User: The target is the bacterial ribonuclease VapC.

Target sequence: MIVADSNLIAYLLIPGDKSALADEVLLKDADWAVPLICRSEIRNILTLYMRHEGMSLAQARRTMEQAEVLWSSREFAVPSNDVLELTFHHNITAYDGEFVVLAKQLGVPFVTFDKPVRKAFPTLAITAEVFLNP

Starting binder sequence: SEDEVRIAKLLMIVYASDLRKAIANGEPVKKPKAQLAKTLRDYLGVPEDVSDEEFAERKKIAKEVTAGADVPDGLYDELRKNPGAAEAFVNQ

Structure prediction before any mutation:
């Protein structure tokens, strides 16, 4: 099991240069968990694609459905106090804090491309490349 | 499209894994079976009525992906032929 960041999910579901990398992560471990904030982050990514990349509303709806299918039964709430304690001690966003708290709770890697998060949590938060080639 | 086929394959992999886990843990299998049957139909191109040649190629991959998930050997063909095949698989 891994916790997947929203960009990794977007790379999987929105065809582009990093889709092949995201496919390899899924093939190695098909068990992707996400915090509740991931849902809002995917909606924001799709909104930007509709505004700037020519994605139709129909395409955005289809992609959102695929994301929801992908994390089905592996979407979790995290305790607000755990997120606040984390962001009190580390210079990361509360949004990233939800992903980190979830990965700590589940005892699994957080696969992310975010440099500030990987710097703050170098053992827990790893890139897709590190996950594939430990 | 090619990307739709790729994504359908990936979702089939996810639900094959979920069904194998449910079997291994002695957990209820009806929901994992229903999810897998849906993604199998999508990957096999049943709604698109793909050619026999394309179906045979997708069937080969689907059998590899669903190995160890207690999927009957005849299910792939039955999903193409019979509208009730998915429900029968779920209720086994």
């Amino acid at each position: 099991m891994i916790v997947a960041d929203s960009n990794l999910i977007a790379y999987l579901l929105i065809p582009g240069d990093k889709s092949a990398l995201a496919d390899e992560v899924l093939l190695k471990d098909a068990d992707w968990a996400v915090p509740l904030i991931c849902r809002s982050e995917i909606r924001n990514i799709l909104t930007l694609y509709m505004r700037h990349e020519g994605m139709s509303l129909a395409q955005a709806r289809r992609t959102m459905e695929q994301a929801e299918v992908l994390w089905s039964s592996r979407e979790f709430a995290v305790p607000s106090n755990d997120v606040l304690e984390l962001t009190f001690h580390h210079n990361i966003t509360a949004y990233d804090g939800e992903f980190v708290v979830l990965a700590k709770q589940l005892g699994v890697p957080f696969v992310t491309f975010d440099k500030p998060v990987r710097k703050a949590f170098p053992t827990l938060a790893i890139t897709a490349e590190v996950f594939l080639n430990p | 499209s090619e990307d739709e086929v790729r994504i359908a394959k990936l979702l089939m992999i996810v639900y094959a894994s979920d069904l194998r886990k449910a079997i291994a843990n002695g957990e209820p299998v009806k929901k994992p079976k229903a999810q897998l049957a849906k993604t199998l139909r999508d990957y096999l191109g049943v709604p698109e009525d793909v050619s026999d040649e394309e179906f045979a190629e997708r069937k080969k991959i689907a059998k590899e992906v669903t190995a160890g998930a207690d999927v009957p050997d005849g299910l792939y063909d039955e999903l193409r032929k019979n509208p009730g095949a998915a429900e029968a698989f779920v209720n086994q």

Model: All structures and binding changes here are computed predictions, not experimental observations.

User: The first round changes the binder with I13V and V29T. I13 grazes target L27 and A30, while V29 has no lasting contact. What happens?

Model: The score is essentially unchanged, so the parent sequence stays. V13 rests against target L27 and T29 makes no stable contact. This edge of the interface seems to tolerate a smaller hydrophobic residue.

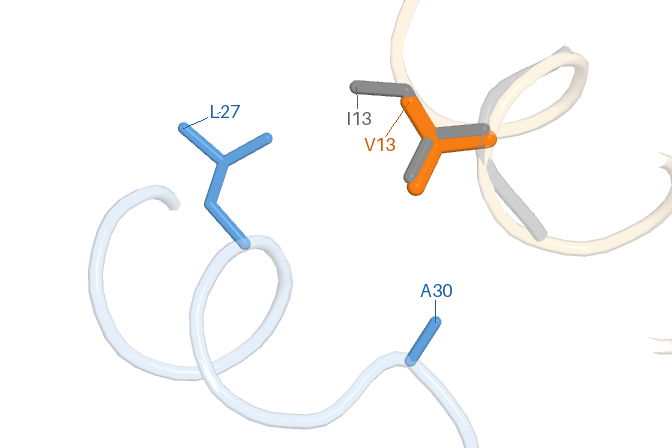
I13V near target L27 and A30, with the old side chain gray, the new one orange and target residues blue. The close-ups each come from a single predicted structure, whose polar contacts are dashed; the text follows the consensus of the predictions, so the two can differ.

User: What about I7L with L10K? I7 lies against target L13 and Q66, and L10 against target L12 and L26.

Model: Neither gain nor loss is predicted, and neither change is kept. L7 touches only target Q66. K10 retains both contacts, probably through its long carbon chain, and hydrogen-bonds to the target L12 backbone. Binder I13 gains target L26, but binder D3 loses target P15, and binder R6 loses its hydrogen bond and salt bridge. These shifts may cancel.

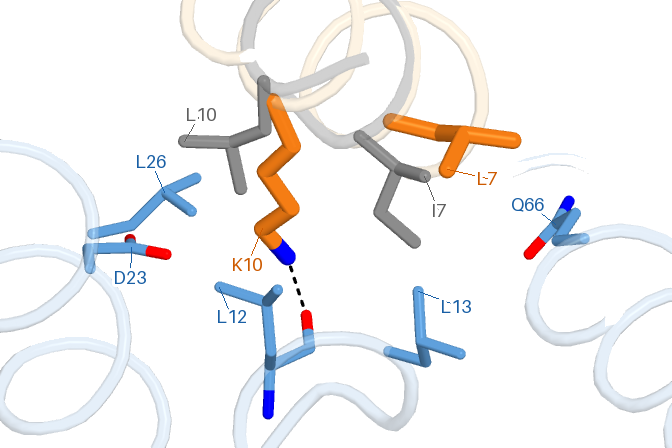
L10K and I7L with target L12, L13, D23, L26 and Q66.

User: Next are R6N and V14F. R6 hydrogen-bonds to the target L12 backbone and forms a salt bridge with target D23. V14 contacts target L26.

Model: A large predicted loss follows, with no reliable placement of the binder. Asparagine lacks arginine's reach and charge, and phenylalanine may crowd the interface.

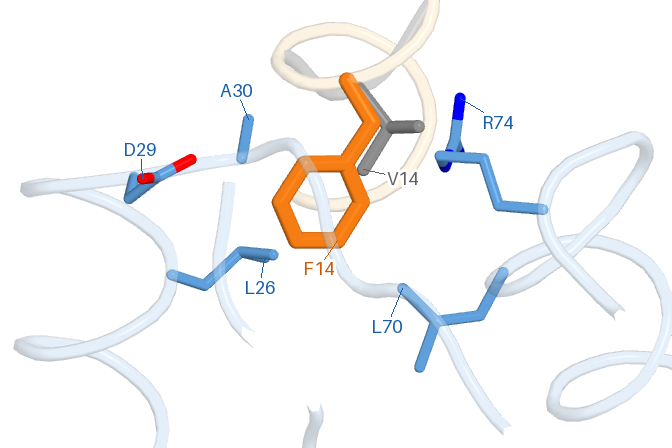
V14F, overlaid on the parent's pose, near target L26, A30 and L70.

User: And R6L with L11I? R6 pairs with target D23, and L11 nestles against target V69 and L70.

Model: They are predicted to destabilize the complex greatly, leaving its arrangement uncertain. Leucine cannot form a salt bridge, and isoleucine's branch near the backbone may fit this hydrophobic patch poorly.

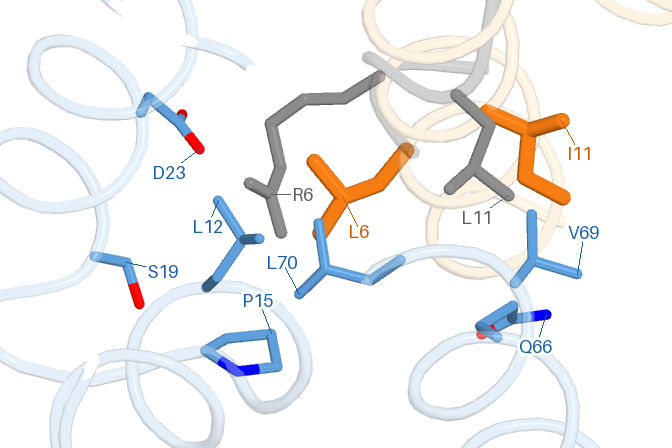
R6L and L11I with target L12, D23, V69 and L70.

User: How do D3I and V14S fare? D3 sits against target P15, and V14 against target L26.

Model: The variant is far inferior by the score and has no dependable pose. Serine puts a polar group beside a leucine, while isoleucine removes a negative charge that can favor the start of a helix. Either might matter.

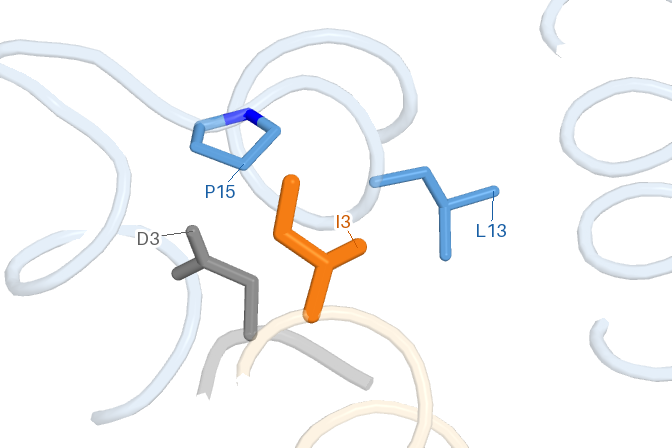
D3I, overlaid on the parent's pose, near target L13 and P15.

User: Consider I13E and Q35M. I13 brushes target L27 and A30, and Q35, on the second helix, brushes target S72.

Model: The predicted loss is large, and the binder's position becomes unclear. A charge beside nonpolar residues may be costly, though methionine could also contribute.

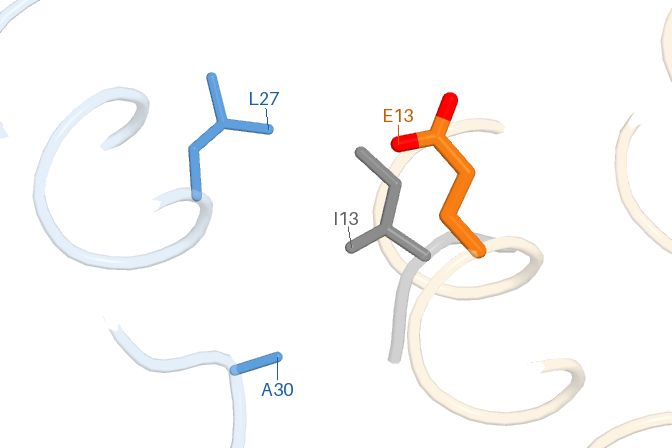
I13E near target L27 and A30.

User: What of D3K and Q35N? D3 meets target P15, while Q35 just reaches target S72.

Model: Together they are predicted to destabilize the complex severely, and no convincing pose emerges. Charge reversal at position 3 is a possible cause, but such sparse contacts explain little.

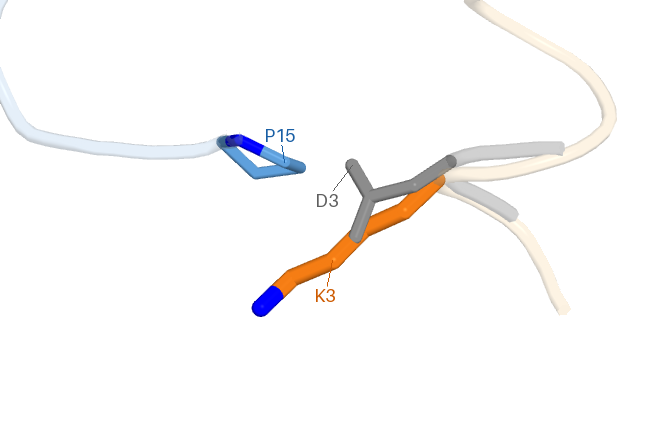
D3K near target P15.

User: R6F and K21Y come next. R6 forms a salt bridge with target D23, and K21 with target D31.

Model: By the score, this design is much inferior, with no trustworthy binding geometry. Both target aspartates lose their positive partners, which aromatic rings probably cannot replace.

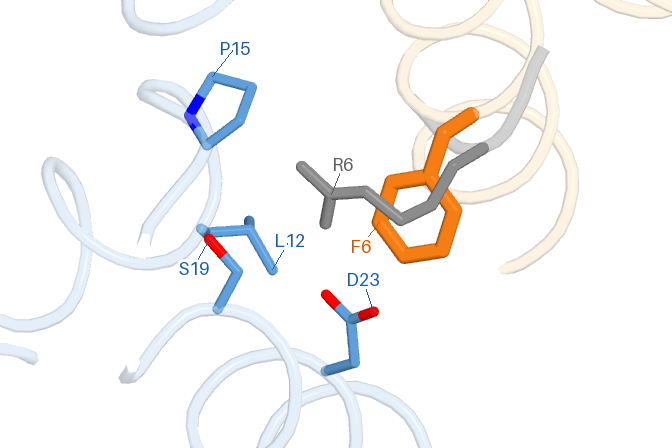
R6F, overlaid on the parent's pose, near target L12 and D23.

User: How about R6K with L10D? Both old residues touch target L12, with R6 also reaching target D23 and L10 target L26.

Model: A large loss is predicted, and the binder finds no clear position. Lysine keeps the charge but offers fewer hydrogen bonds. Aspartate may be the greater problem, placing a short, charged side chain among leucines.

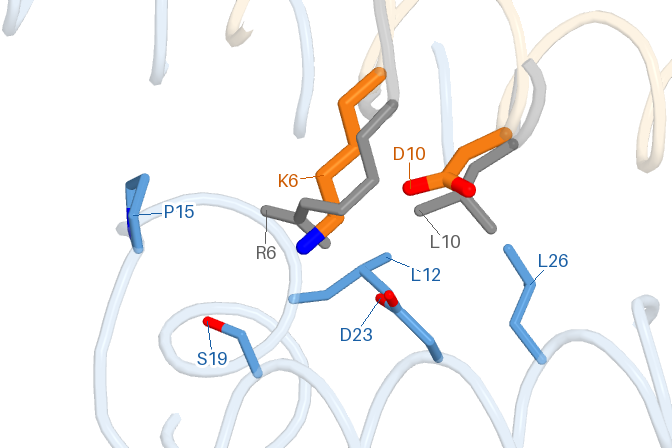
R6K and L10D, overlaid on the parent's pose, with target L12, D23 and L26.

User: Suppose those same residues, facing target L12, D23 and L26, undergo R6Y and L10A.

Model: The pair is predicted to destabilize the complex sharply, with no credible pose. Tyrosine cannot supply the salt bridge, and alanine is probably too short to cover the leucines.

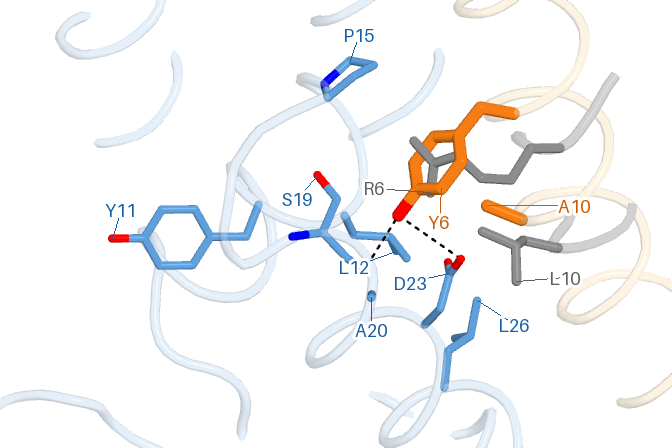
R6Y and L10A with target L12, D23 and L26.

User: What do V14A and V71Y do? V14 contacts target L26, while V71 is in a loop without a stable target contact.

Model: The design is about level by the score, so the parent sequence remains the starting one. A14 grazes target A30, Y71 makes no lasting contact, and binder L10 trades target L12 for L27. Position 14 apparently accepts a smaller nonpolar residue.

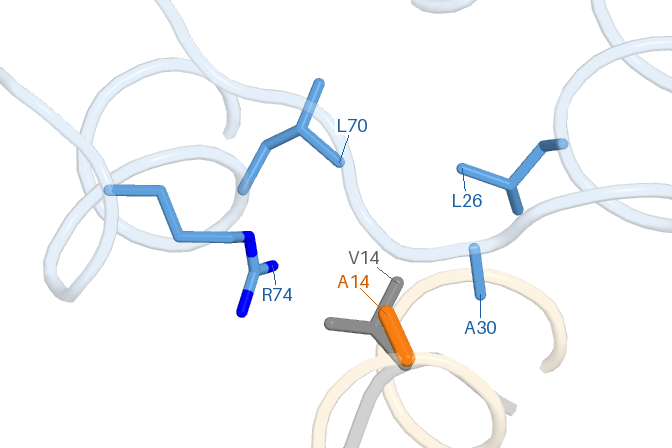
V14A near target L26, A30 and L70.

User: Now take Y15R and P47D. Y15 lies on target V69 and hydrogen-bonds to its backbone. P47, in a loop, has no persistent target contact.

Model: This is a large predicted gain, and both changes enter the parent sequence. R15 still lies on target V69 but hydrogen-bonds to the target S72 backbone, despite the like charge of target R74 nearby. Its long, flexible chain may combine packing with a better-placed hydrogen bond. D47 makes no steady contact, but an indirect contribution cannot be excluded.

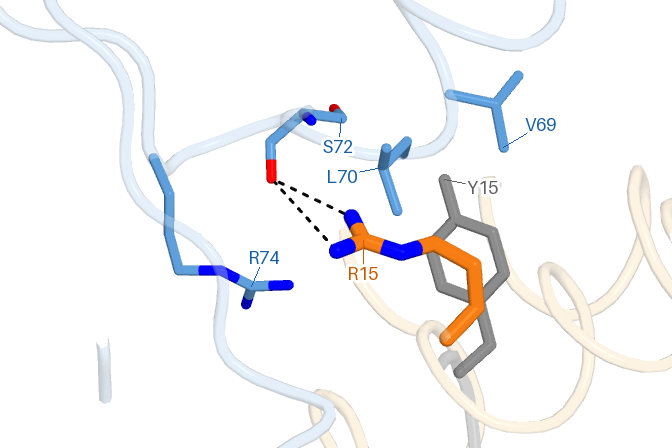
Y15R with target V69, L70, S72 and R74.

User: On that parent sequence, what about R6E and D18E? R6 has a salt bridge to target D23, and D18 to target R74.

Model: The result is far inferior by the score, and its pose is unresolved. E6 would probably repel target D23. E18 keeps its charge, though the added length could disturb the pairing.

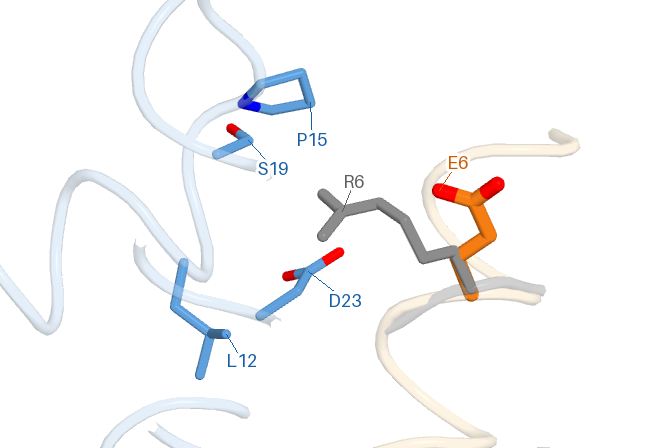
R6E, overlaid on the parent's pose, near target L12 and D23.

User: And D3E with K38L? D3 touches target P15. K38 rests on target V69 and forms a salt bridge with target E65.

Model: The prediction is a large loss, without a reliable arrangement. Leucine gives up the salt bridge, but the longer acid at position 3 could also be responsible.

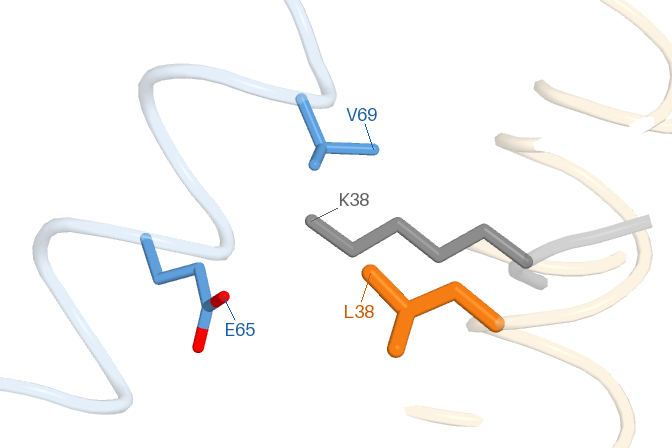
K38L near target E65 and V69.

User: How does I7S with T39E turn out? I7 packs against target L13 and Q66, while T39 skims target V69.

Model: It is predicted to destabilize the complex substantially, with no well-defined pose. Serine likely leaves hydrophobic surface uncovered, and glutamate brings charge near a valine.

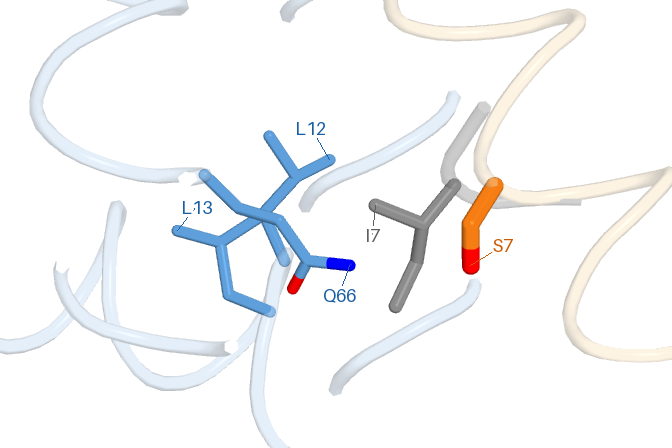
I7S, overlaid on the parent's pose, near target L12, L13 and Q66.

User: What about D3E with Q35I? D3 contacts target P15, and in this parent sequence Q35 hydrogen-bonds to target S72.

Model: This variant is greatly inferior by the score and cannot be placed with confidence. Isoleucine's side chain cannot make that hydrogen bond. D3E also recurs in a second large loss, so it remains suspect.

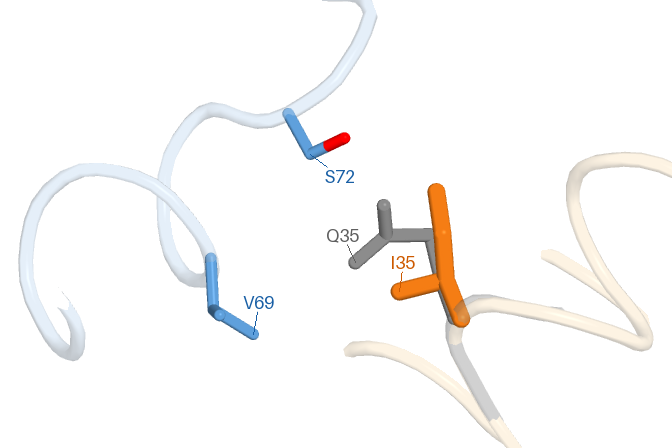
Q35I near target V69 and S72.

User: Take I7S with K21Q. I7 covers target L13 and Q66, and K21 pairs with target D31.

Model: A large predicted loss results, and the binding geometry is uncertain. Glutamine removes a salt bridge, but two losses involving I7S suggest that position 7 needs hydrophobic bulk.

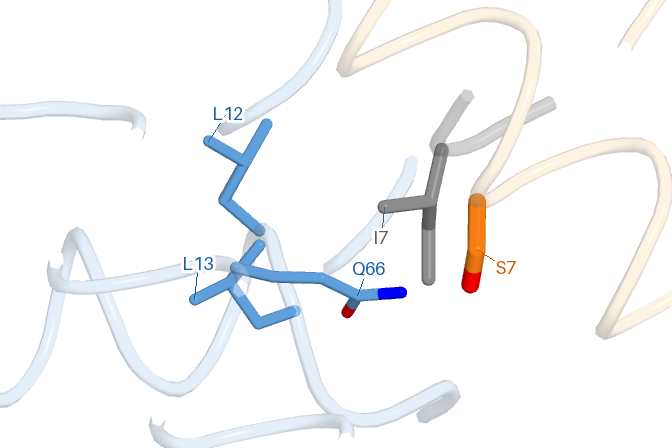
I7S near target L12, L13 and Q66.

User: What happens with E2D and Q35N? E2 has no stable target contact, and Q35 hydrogen-bonds to target S72.

Model: They are predicted to stabilize the complex, and both join the parent sequence. D2 makes no lasting contact, and N35 only brushes target S72. Binder R15 now hydrogen-bonds to that serine's side chain instead of its backbone, perhaps given room by the shorter asparagine. However, binder K38 loses its salt bridge and binder D18 nears the like-charged target D31, so the contacts do not fully explain the gain. The result also points toward D3K in the earlier loss with Q35N.

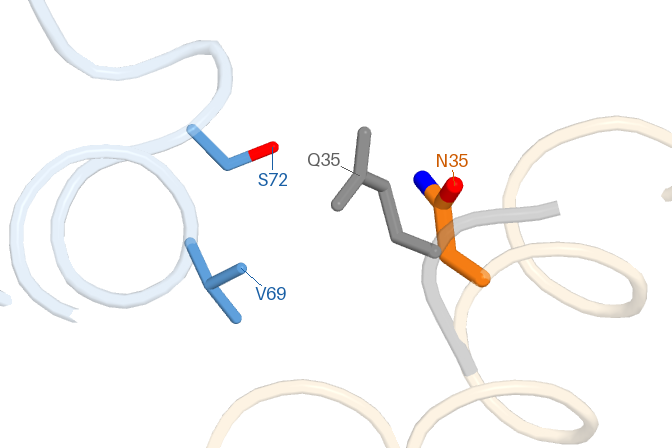
Q35N near target V69 and S72.

User: And I13V with R41M? I13 lightly touches target L27 and A30, while R41 has no steady target contact.

Model: The design is far inferior by the score, with no dependable pose. I13V is tolerated in the first round, so R41M or the altered parent sequence may be responsible. The contacts offer no explanation.

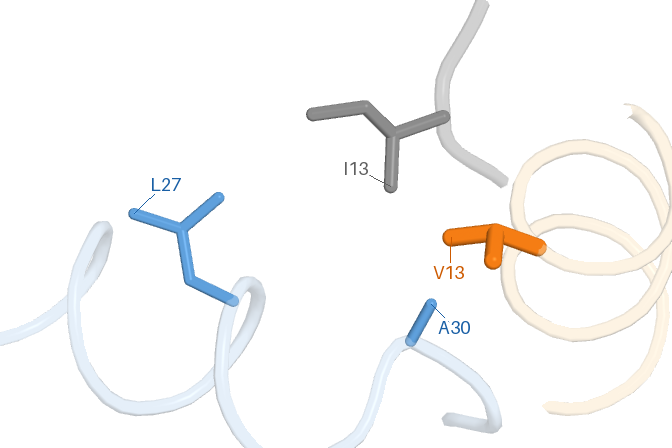
I13V, overlaid on the parent's pose, near target L27 and A30.

User: Which design is best overall, and what does this target want from a binder?

Model: The best carries E2D, Y15R, Q35N and P47D. It is far superior to the start by the score, with a confidently predicted interface.

Final sequence: SDDEVRIAKLLMIVRASDLRKAIANGEPVKKPKANLAKTLRDYLGVDEDVSDEEFAERKKIAKEVTAGADVPDGLYDELRKNPGAAEAFVNQ

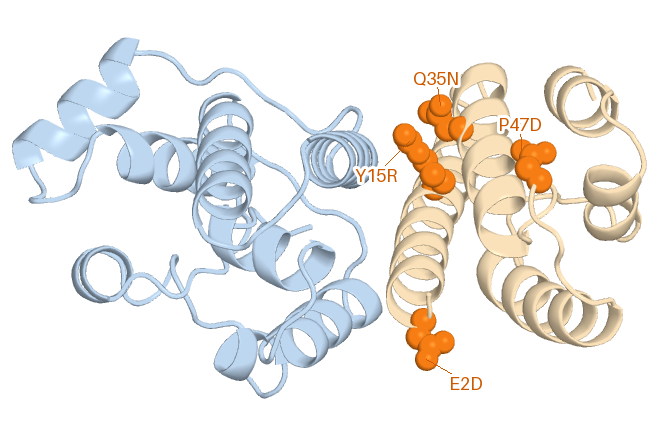
The final complex, with the target pale blue, the binder pale orange and changed side chains as orange spheres.

The predictions favor a first helix with a hydrophobic face: binder I7 on target L13 and Q66, L10 on target L12 and L26, L11 on target Q66, V69 and L70, and V14 on target L26 and L70. Leucine at 7, lysine at 10 and alanine at 14 appear tolerable.

Around that face, they favor binder D3 beside target P15 and salt bridges from binder R6, D18 and K21 to target D23, R74 and D31, respectively. The gains come with binder R15 reaching target V69 and S72, and with the short, polar N35 near that same serine.

They disfavor replacing binder D3 or R6, short polar residues at 7, 10 or 14, a large ring at 14 and an acid at 13. Because every round pairs two changes, these preferences remain inferences.